# Mutating an antibody Fv against a Flavobacterium DUF4469 protein

The target is a DUF4469 domain-containing protein from Flavobacterium, possibly just one domain of it.

Target sequence: MKKFETKIINVTLPAANSTVDSTSIKLPDGKVIGIAQVNTGNTSGEIINLSILNNGNEVLSPSDLSFSKQQPGGGFLNSLRPVDFEGGYEYNIRLSAYTPSRANNITVQVLFAVVTNQDSSKC

Starting heavy and light chains, each numbered sequentially: VH: EVQLQQFGAELVKPGASVKISCKASGYNFTRSIMDWVKQSHGKSLEWIGDILVSIDETVYNQKFKGKATLTVDKSSSTAYMELRSLTSEDTAIYYCARRVNNRLGHWGQGTSVTVSS VL: DIVMTQSPSSLSVSAGEKVTMSCKSSQSLYNSDSNKNQLAWYQQKPGQPPKLLISGASTRESGVPDRFTGSGSGTDFTLTISSVQAEDLAVYYCQNTLTIYLTFGAGTKLELK

Predicted complex (target, then binder):
């Protein structure tokens, strides 16, 4: 029987900055199967690249926040952006904009969906 | 093994430019971040900036905007820093370093830049 | 910018002695999302590049001897060498790892008598 767990990282890109890194956070052991984000402050609709890094290496190439936006109309798991990388390591997020500044801070909440390892030997 | 290869010395005239290199091996350079750090003789370390190699996105310390330009050549796994309009205050050792979670886990041996009239 | 202040600027001790050195930040380096203090220590021996010694304020990097201990939280951090060896002659730098904009302390120079 698989256990399902979520982990959340919050990242704020200051209005005066083109780029920010989150602090590192350890993800639960298991396989990361999906990510999603919600955000505030991107009123211009500018491309803001989201990167996810493990130990200084991207596990996902930079792409706009909208590629990780959860869409209505499906079950929770089917609505996540599908990914396939290992949990149990430390990860951080980099947000990068094309422009050096904006009118507002952009705050992004990124959710990681992890199927954790569980003892299935009893079956 | 992660290695960052820099060459040891550049002697340049005031007002000129210099471009120094840092050749990376032993890890995925194109999916990484490279930092540059200045160390003047007998002084502390100053962060110059970084480059997110995959998309050539640079972040600079404000002090070095207009002075330093960071670039990469992905095909050769080489990072470059160009320093322009050199003065005696630019005389220093310049390190490249691989960024891991806002710390610098691997460093090149440094390139000594000497600016003399 | 986060200002990092180290003290003392230099220490002169005999081999086998215990030393401590201080690093203070202008704002807290604690991040509640990660439950970590975001600070690194570097060792720079003469004629060499800096070497990462401690991350997360207290986690020794691979190959770093047990005599090196990082501690502290918030704005106040220490590096302790429990029994100084001859090869520990170096300048020690702290660095904020909280933000992408890296800042270093001025360093503490360790000399052996």
């Amino acid at each position: 029987m698989k256990k399902f767990e979520t982990k959340i990282i919050n990242v704020t890109l200051p209005a005066a900055n083109s780029t920010v890194d989150s602090t590192s956070i350890k993800l639960p052991d298991g396989k990361v199967i999906g990510i999603a984000q919600v955000n505030t402050g991107n009123t211009s609709g500018e491309i803001i690249n989201l990167s996810i890094l493990n130990n200084g290496n991207e596990v996902l190439s930079p792409s706009d926040l909208s590629f990780s936006k959860q869409q209505p109309g499906g079950g929770f798991l089917n609505s996540l952006r599908p990914v396939d990388f290992e949990g149990g390591y430390e990860y951080n997020i980099r947000l990068s904009a094309y422009t050096p500044s904006r009118a507002n801070n952009i705050t992004v909440q990124v959710l990681f969906a992890v199927v954790t390892n569980q003892d299935s030997s009893k079956c | 093994e992660v290695q960052l290869q820099q060459f040891g010395a550049e002697l340049v005239k005031p007002g000129a430019s210099v471009k120094i290199s840092c050749k990376a091996s032993g890890y995925n350079f194109t999916r990484s971040i490279m930092d540059w750090v200045k160390q003047s003789h007998g002084k502390s370390l100053e962060w110059i900036g970084d480059i997110l190699v995959s998309i050539d996105e640079t972040v600079y310390n404000q002090k070095f905007k207009g002075k330093a330009t960071l670039t990469v050549d992905k095909s050769s796994s080489t990072a470059y820093m160009e320093l322009r309009s050199l003065t005696s205050e630019d005389t220093a050792i310049y390190y490249c370093a691989r960024r891991v979670n806002n710390r610098l886990g691997h460093w090149g041996q440094g390139t000594s830049v000497t600016v003399s009239s | 910018d986060i200002v990092m202040t180290q003290s003392p600027s230099s220490l002169s001790v005999s081999a086998g002695e215990k030393v401590t050195m201080s690093c203070k930040s202008s704002q807290s380096l604690y991040n509640s999302d990660s439950n970590k203090n975001q600070l690194a220590w570097y060792q720079q021996k003469p004629g060499q590049p800096p070497k990462l010694l401690i991350s997360g304020a207290s986690t020794r990097e691979s190959g770093v001897p047990d005599r090196f201990t990082g501690s502290g939280s918030g704005t106040d951090f220490t590096l302790t060498i429990s029994s100084v060896q001859a090869e520990d002659l170096a300048v020690y730098y702290c660095q904020n790892t909280l933000t992408i904009y890296l800042t270093f302390g001025a360093g503490t120079k360790l000399e052996l008598k």

Every structure and every change in binding described here is a computer prediction, with no experimental measurement behind it.

## Step 1. Light L98K

Light L98, in CDR-L3, only grazes target T23. With lysine in its place, predicted binding is essentially unchanged. K98 finds no lasting partner, and light Q38 loses its contact with target T23. The leucine probably contributes little, and the starting design remains the best design so far.

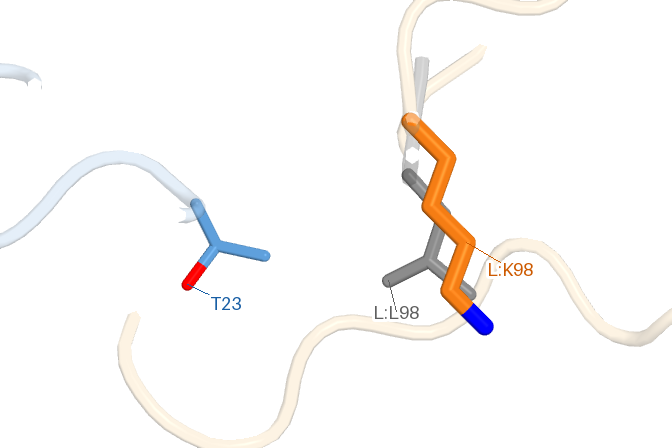
Light L98K is shown near target T23, with the old side chain gray, the new one orange and target residues blue. Each close-up shows one of several predicted models, with close polar atoms joined by dashes; the text follows the consensus of the predictions, so the two can differ.

## Step 2. Heavy I33F

Heavy I33, in CDR-H1, lies against L53 and R94 on the target's strands. Changing it to phenylalanine has a strongly negative predicted effect. The complex can no longer be modelled reliably, so the ring's contacts are unknown. A rigid, wholly nonpolar ring may fit poorly beside the target's arginine. The mutation is dropped.

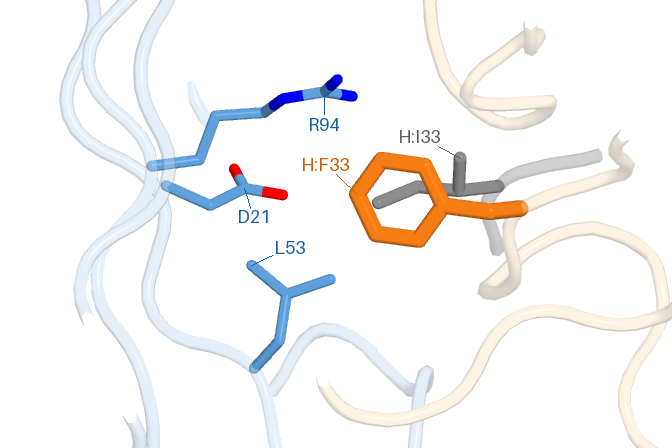
Heavy I33F is shown with target D21, L53 and R94.

## Step 3. Heavy I33Y and R99Q

Heavy I33, the neighbor of target L53 and R94, now becomes tyrosine. Heavy R99 in CDR-H3, whose positive charge sits close to that of target R94, becomes glutamine. The predicted effect is neutral, and neither mutation is kept.

Y33 retains both contacts, and Y33 and Q99 each hydrogen-bond to target R94. Heavy K-free CDR-H1 also adds hydrogen bonds to target G56, N57 and E58, while the light chain loses some contact with target T19 and T23. Ring size alone therefore cannot explain step 2. The hydroxyl, the removal of a repulsive charge, or both may make this ring tolerable.

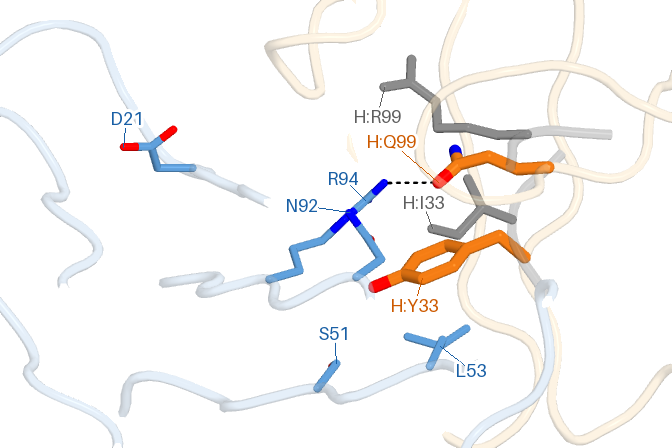
Heavy I33Y and R99Q are shown with target D21, S51, L53, N92 and R94.

## Step 4. Heavy R31Y and R98H

Heavy R31, in CDR-H1, rests against target E58, pairs with its backbone and hydrogen-bonds to target S61. Heavy R98, in CDR-H3, hydrogen-bonds to target N57 and the backbone of N55. Replacing them with tyrosine and histidine makes no appreciable difference to the prediction.

Y31 keeps both E58 contacts but not the S61 bond, and H98 merely brushes target G56. The lost hydrogen bonds seem dispensable, although the two mutations could offset each other. Both arginines stay.

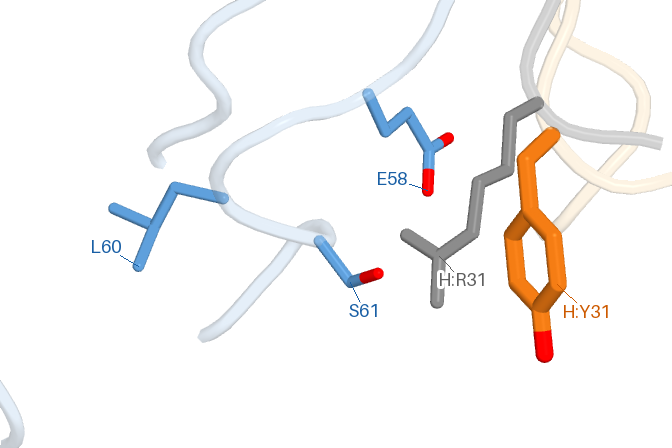
Heavy R31Y is shown with target E58, L60 and S61.

## Step 5. Light L98G

Glycine removes the side chain of light L98, which sits at the edge of target T23. Again the predicted effect is neutral. G98 has no consistent target contact, and light Q38 loses T23, as in step 1. Since both a long charged side chain and none at all are tolerated, this position appears peripheral. Leucine is retained.

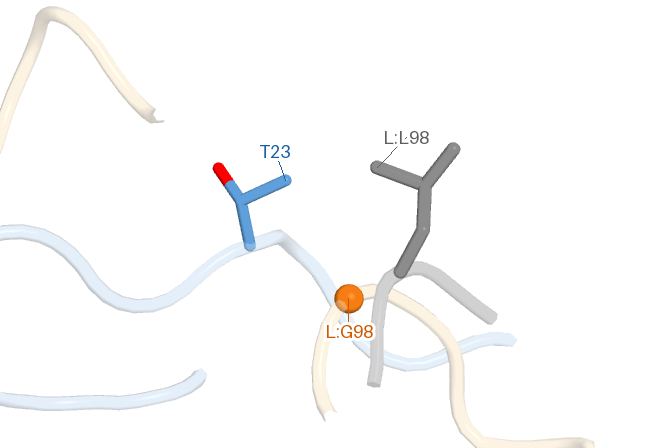
Light L98G is shown with target T23.

## Step 6. Heavy D50A

Heavy D50, in CDR-H2, forms a salt bridge with target R94. For alanine, the predicted effect is sharply negative, and no dependable binding arrangement emerges. The likely cause is the missing carboxylate: without it, target R94 would face heavy R99 with less negative charge to balance the pair. The aspartate stays.

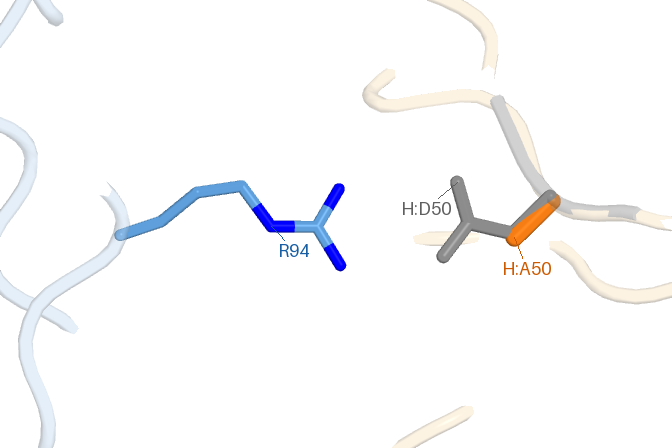
Heavy D50A, laid onto the earlier design's pose, is shown with target R94.

## Step 7. Heavy I55Y

Heavy I55, in CDR-H2, sits against P62 in a target loop. Tyrosine here has a large negative effect on predicted binding, leaving the Fv's placement uncertain. Isoleucine offers a compact nonpolar surface to the proline, and a longer aromatic side chain may not fit the same space. The mutation is set aside.

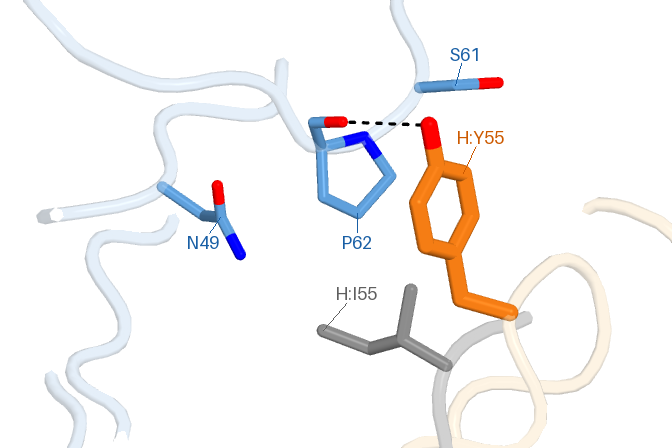
Heavy I55Y is shown with target N49, S61 and P62.

## Step 8. Heavy I33V and D50F

Valine shortens heavy I33, which touches target L53 and R94, and phenylalanine replaces heavy D50, the salt-bridge partner of R94. The predicted effect is strongly negative, with no trustworthy model of the complex. Losing the carboxylate could be enough, given step 6, but the valine's share cannot be separated. Neither mutation is carried forward.

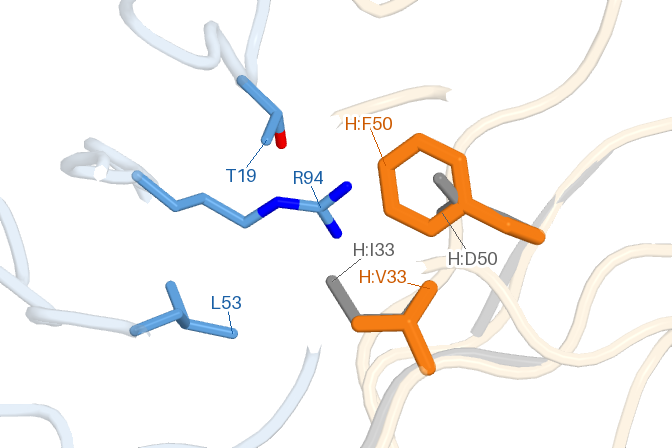
Heavy I33V and D50F, laid onto the earlier design's pose, are shown with target T19, L53 and R94.

## Step 9. Heavy N28H and N101K

Heavy N28, in CDR-H1, has a marginal contact with target N57, while heavy N101, in CDR-H3, hydrogen-bonds to target S24. Together, histidine and lysine produce a steeply negative predicted effect, and the complex has no reliable geometry. A long charged lysine may not fit where a small amide meets the target's strand, though the histidine could also be responsible. Both asparagines remain.

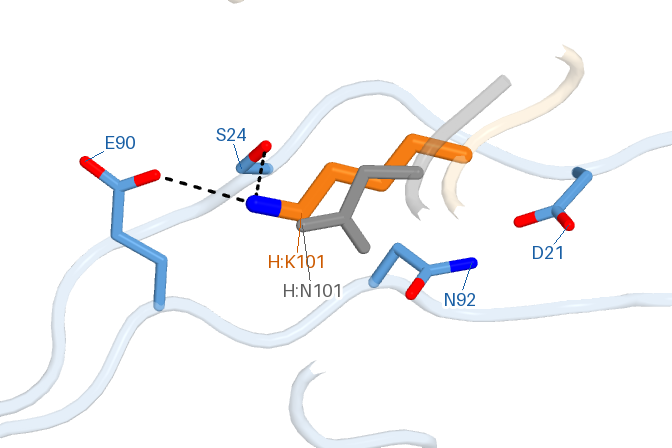
Heavy N101K is shown with target D21, S24, E90 and N92.

## Step 10. Heavy N102D and light D33V

Heavy N102, in CDR-H3, grazes target D21, and light D33, in CDR-L1, grazes target N10 and I25. With aspartate and valine at these positions, the predicted effect is negative, and the pair is discarded.

Light V33 settles against target I9 and I25, while heavy D102 only skims target S24. Heavy R103 gains a salt bridge to target E90, but several light-chain contacts with target T19 and T23 disappear. Adding an acid near target D21 may outweigh the new hydrophobic contacts, although neither mutation is tested alone.

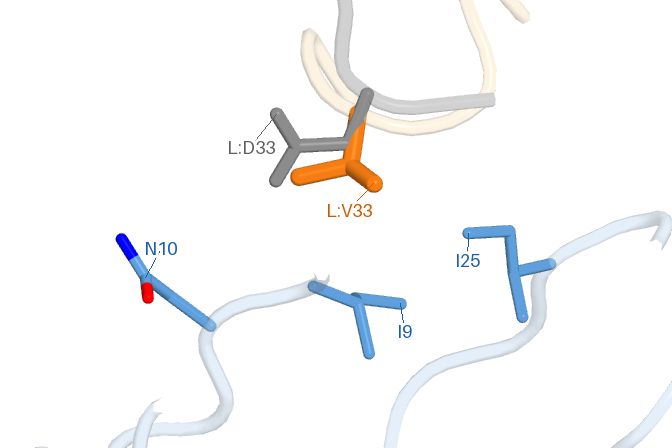
Light D33V is shown with target I9, N10 and I25.

## Step 11. Heavy R31K

Lysine replaces heavy R31, which contacts target E58 and hydrogen-bonds to target S61. The predicted effect is positive, making this the best design so far.

K31 preserves the backbone pairing and side-chain contact with E58 but gives up the S61 bond. Heavy E57 now reaches target S96, and a few contacts elsewhere fade, including heavy I33 with target R94. These changes do not clearly explain the gain, since Y31 made the same E58 contacts in step 4.

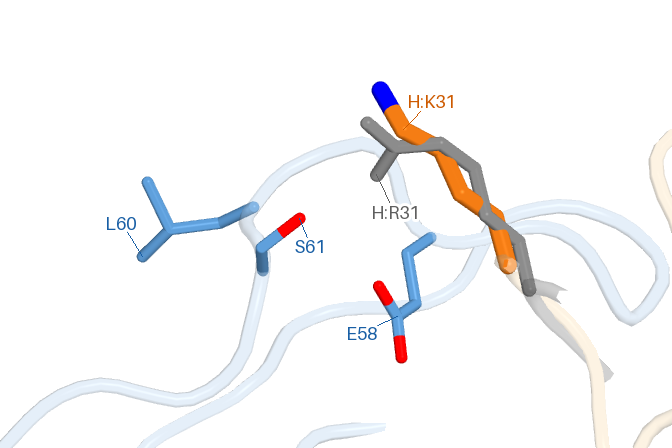
Heavy R31K is shown with target E58, L60 and S61.

## Step 12. Heavy V59Q

Heavy V59, in CDR-H2, leans on T19 in a target loop. Changing it to glutamine has a negative predicted effect. Q59 makes only glancing contact with target T19 and R94. Heavy I33 regains target R94 and heavy R99 forms a salt bridge with target D21, yet these evidently do not compensate. A short nonpolar side chain probably suits this spot better than a flexible amide, and valine stays.

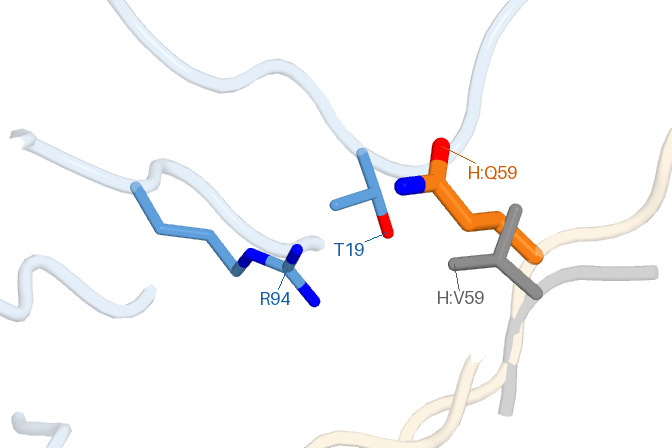
Heavy V59Q is shown with target T19 and R94.

## Step 13. Light D33N

In the best design so far, light D33 just brushes target T23. Asparagine keeps its size while removing its charge. The predicted effect is positive, and the mutation joins heavy R31K.

N33 nestles against target I9 and I25 and forms a backbone-to-backbone hydrogen bond with target K26. A neutral amide should be easier than a carboxylate to bury beside two isoleucines. The surroundings also shift: heavy V59 moves from target T19 to V20, and heavy E57 forms a salt bridge with target R94. Light V33 reached the same isoleucines in step 10, but its accompanying mutation prevents a direct comparison.

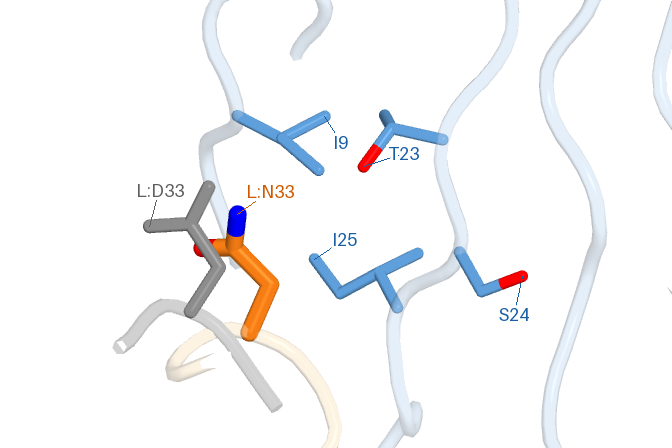
Light D33N is shown with target I9, T23, S24 and I25.

## Step 14. Heavy V100I and light I100P

Heavy V100, in CDR-H3, touches target N55 and becomes isoleucine. Light I100, in CDR-L3, now lies against target V20 and R94 and becomes proline. Their combined predicted effect is positive, and both enter the best design so far.

Heavy I100 keeps the N55 contact, while light P100 lies along target V20, D21 and S22. Heavy E57 trades its salt bridge for a hydrogen bond to target N49, and light N33 gains one to target T23. Proline may stiffen its loop in a shape that matches the strand, and isoleucine may fill space better, but the credit cannot be divided.

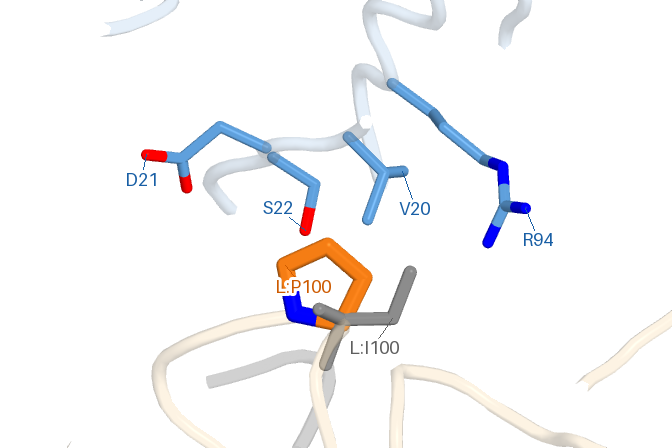
Light I100P is shown with target V20, D21, S22 and R94.

## Step 15. Light S34N

Light S34, in CDR-L1, rests against target S24. Asparagine leaves predicted binding about where it was. N34 keeps that contact and reaches target E90 with a hydrogen bond. The extra bond may add little because light K36 already pairs with that glutamate. Serine is retained.

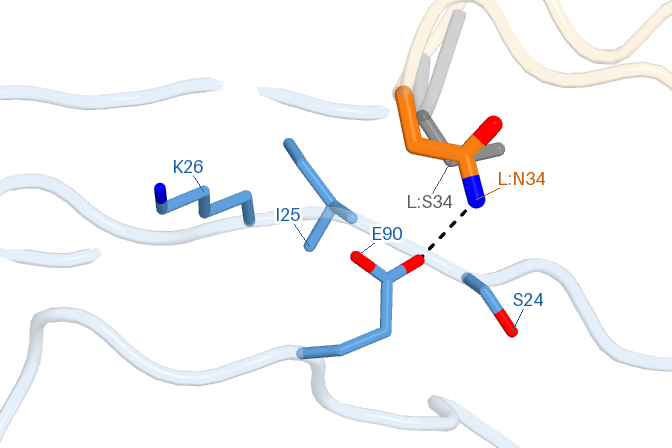
Light S34N is shown with target S24, I25, K26 and E90.

## The resulting design

The overall best is the design from step 14, carrying heavy R31K and V100I with light D33N and I100P. Its predicted binding is far better than that of the starting Fv, and its interface is modelled with confidence.

Final sequences: VH: EVQLQQFGAELVKPGASVKISCKASGYNFTKSIMDWVKQSHGKSLEWIGDILVSIDETVYNQKFKGKATLTVDKSSSTAYMELRSLTSEDTAIYYCARRINNRLGHWGQGTSVTVSS VL: DIVMTQSPSSLSVSAGEKVTMSCKSSQSLYNSNSNKNQLAWYQQKPGQPPKLLISGASTRESGVPDRFTGSGSGTDFTLTISSVQAEDLAVYYCQNTLTPYLTFGAGTKLELK

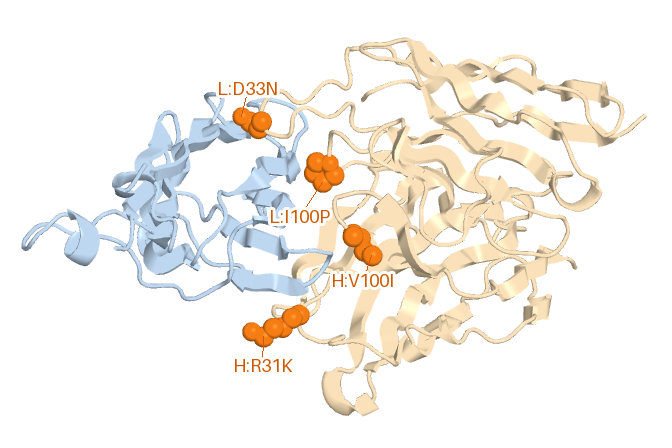
The whole final complex is shown with the target pale blue, the binder pale orange and the side chains that differ from the start as orange spheres.

## What this target wants from a binder

The predictions favor an acid at heavy 50 to pair with target R94, surrounded by compact nonpolar residues: heavy I33 against target L53 and R94, heavy I55 against P62, and heavy V59 against V20. At heavy 31, they favor lysine beside target E58.

On the light chain, they favor neutral asparagine at 33 against target I9 and I25. Proline at light 100, along target V20 to S22, is favored together with isoleucine at heavy 100, against target N55. Light K36 supplies a salt bridge to target E90, though it is never varied. Light 98 tolerates very different side chains, and an added hydrogen bond from light 34 brings no evident benefit.

The predictions argue against removing the heavy 50 carboxylate, and against phenylalanine alone at heavy 33, tyrosine at heavy 55 or glutamine at heavy 59. Heavy N101K and N102D also warrant caution, although each appears only alongside another mutation.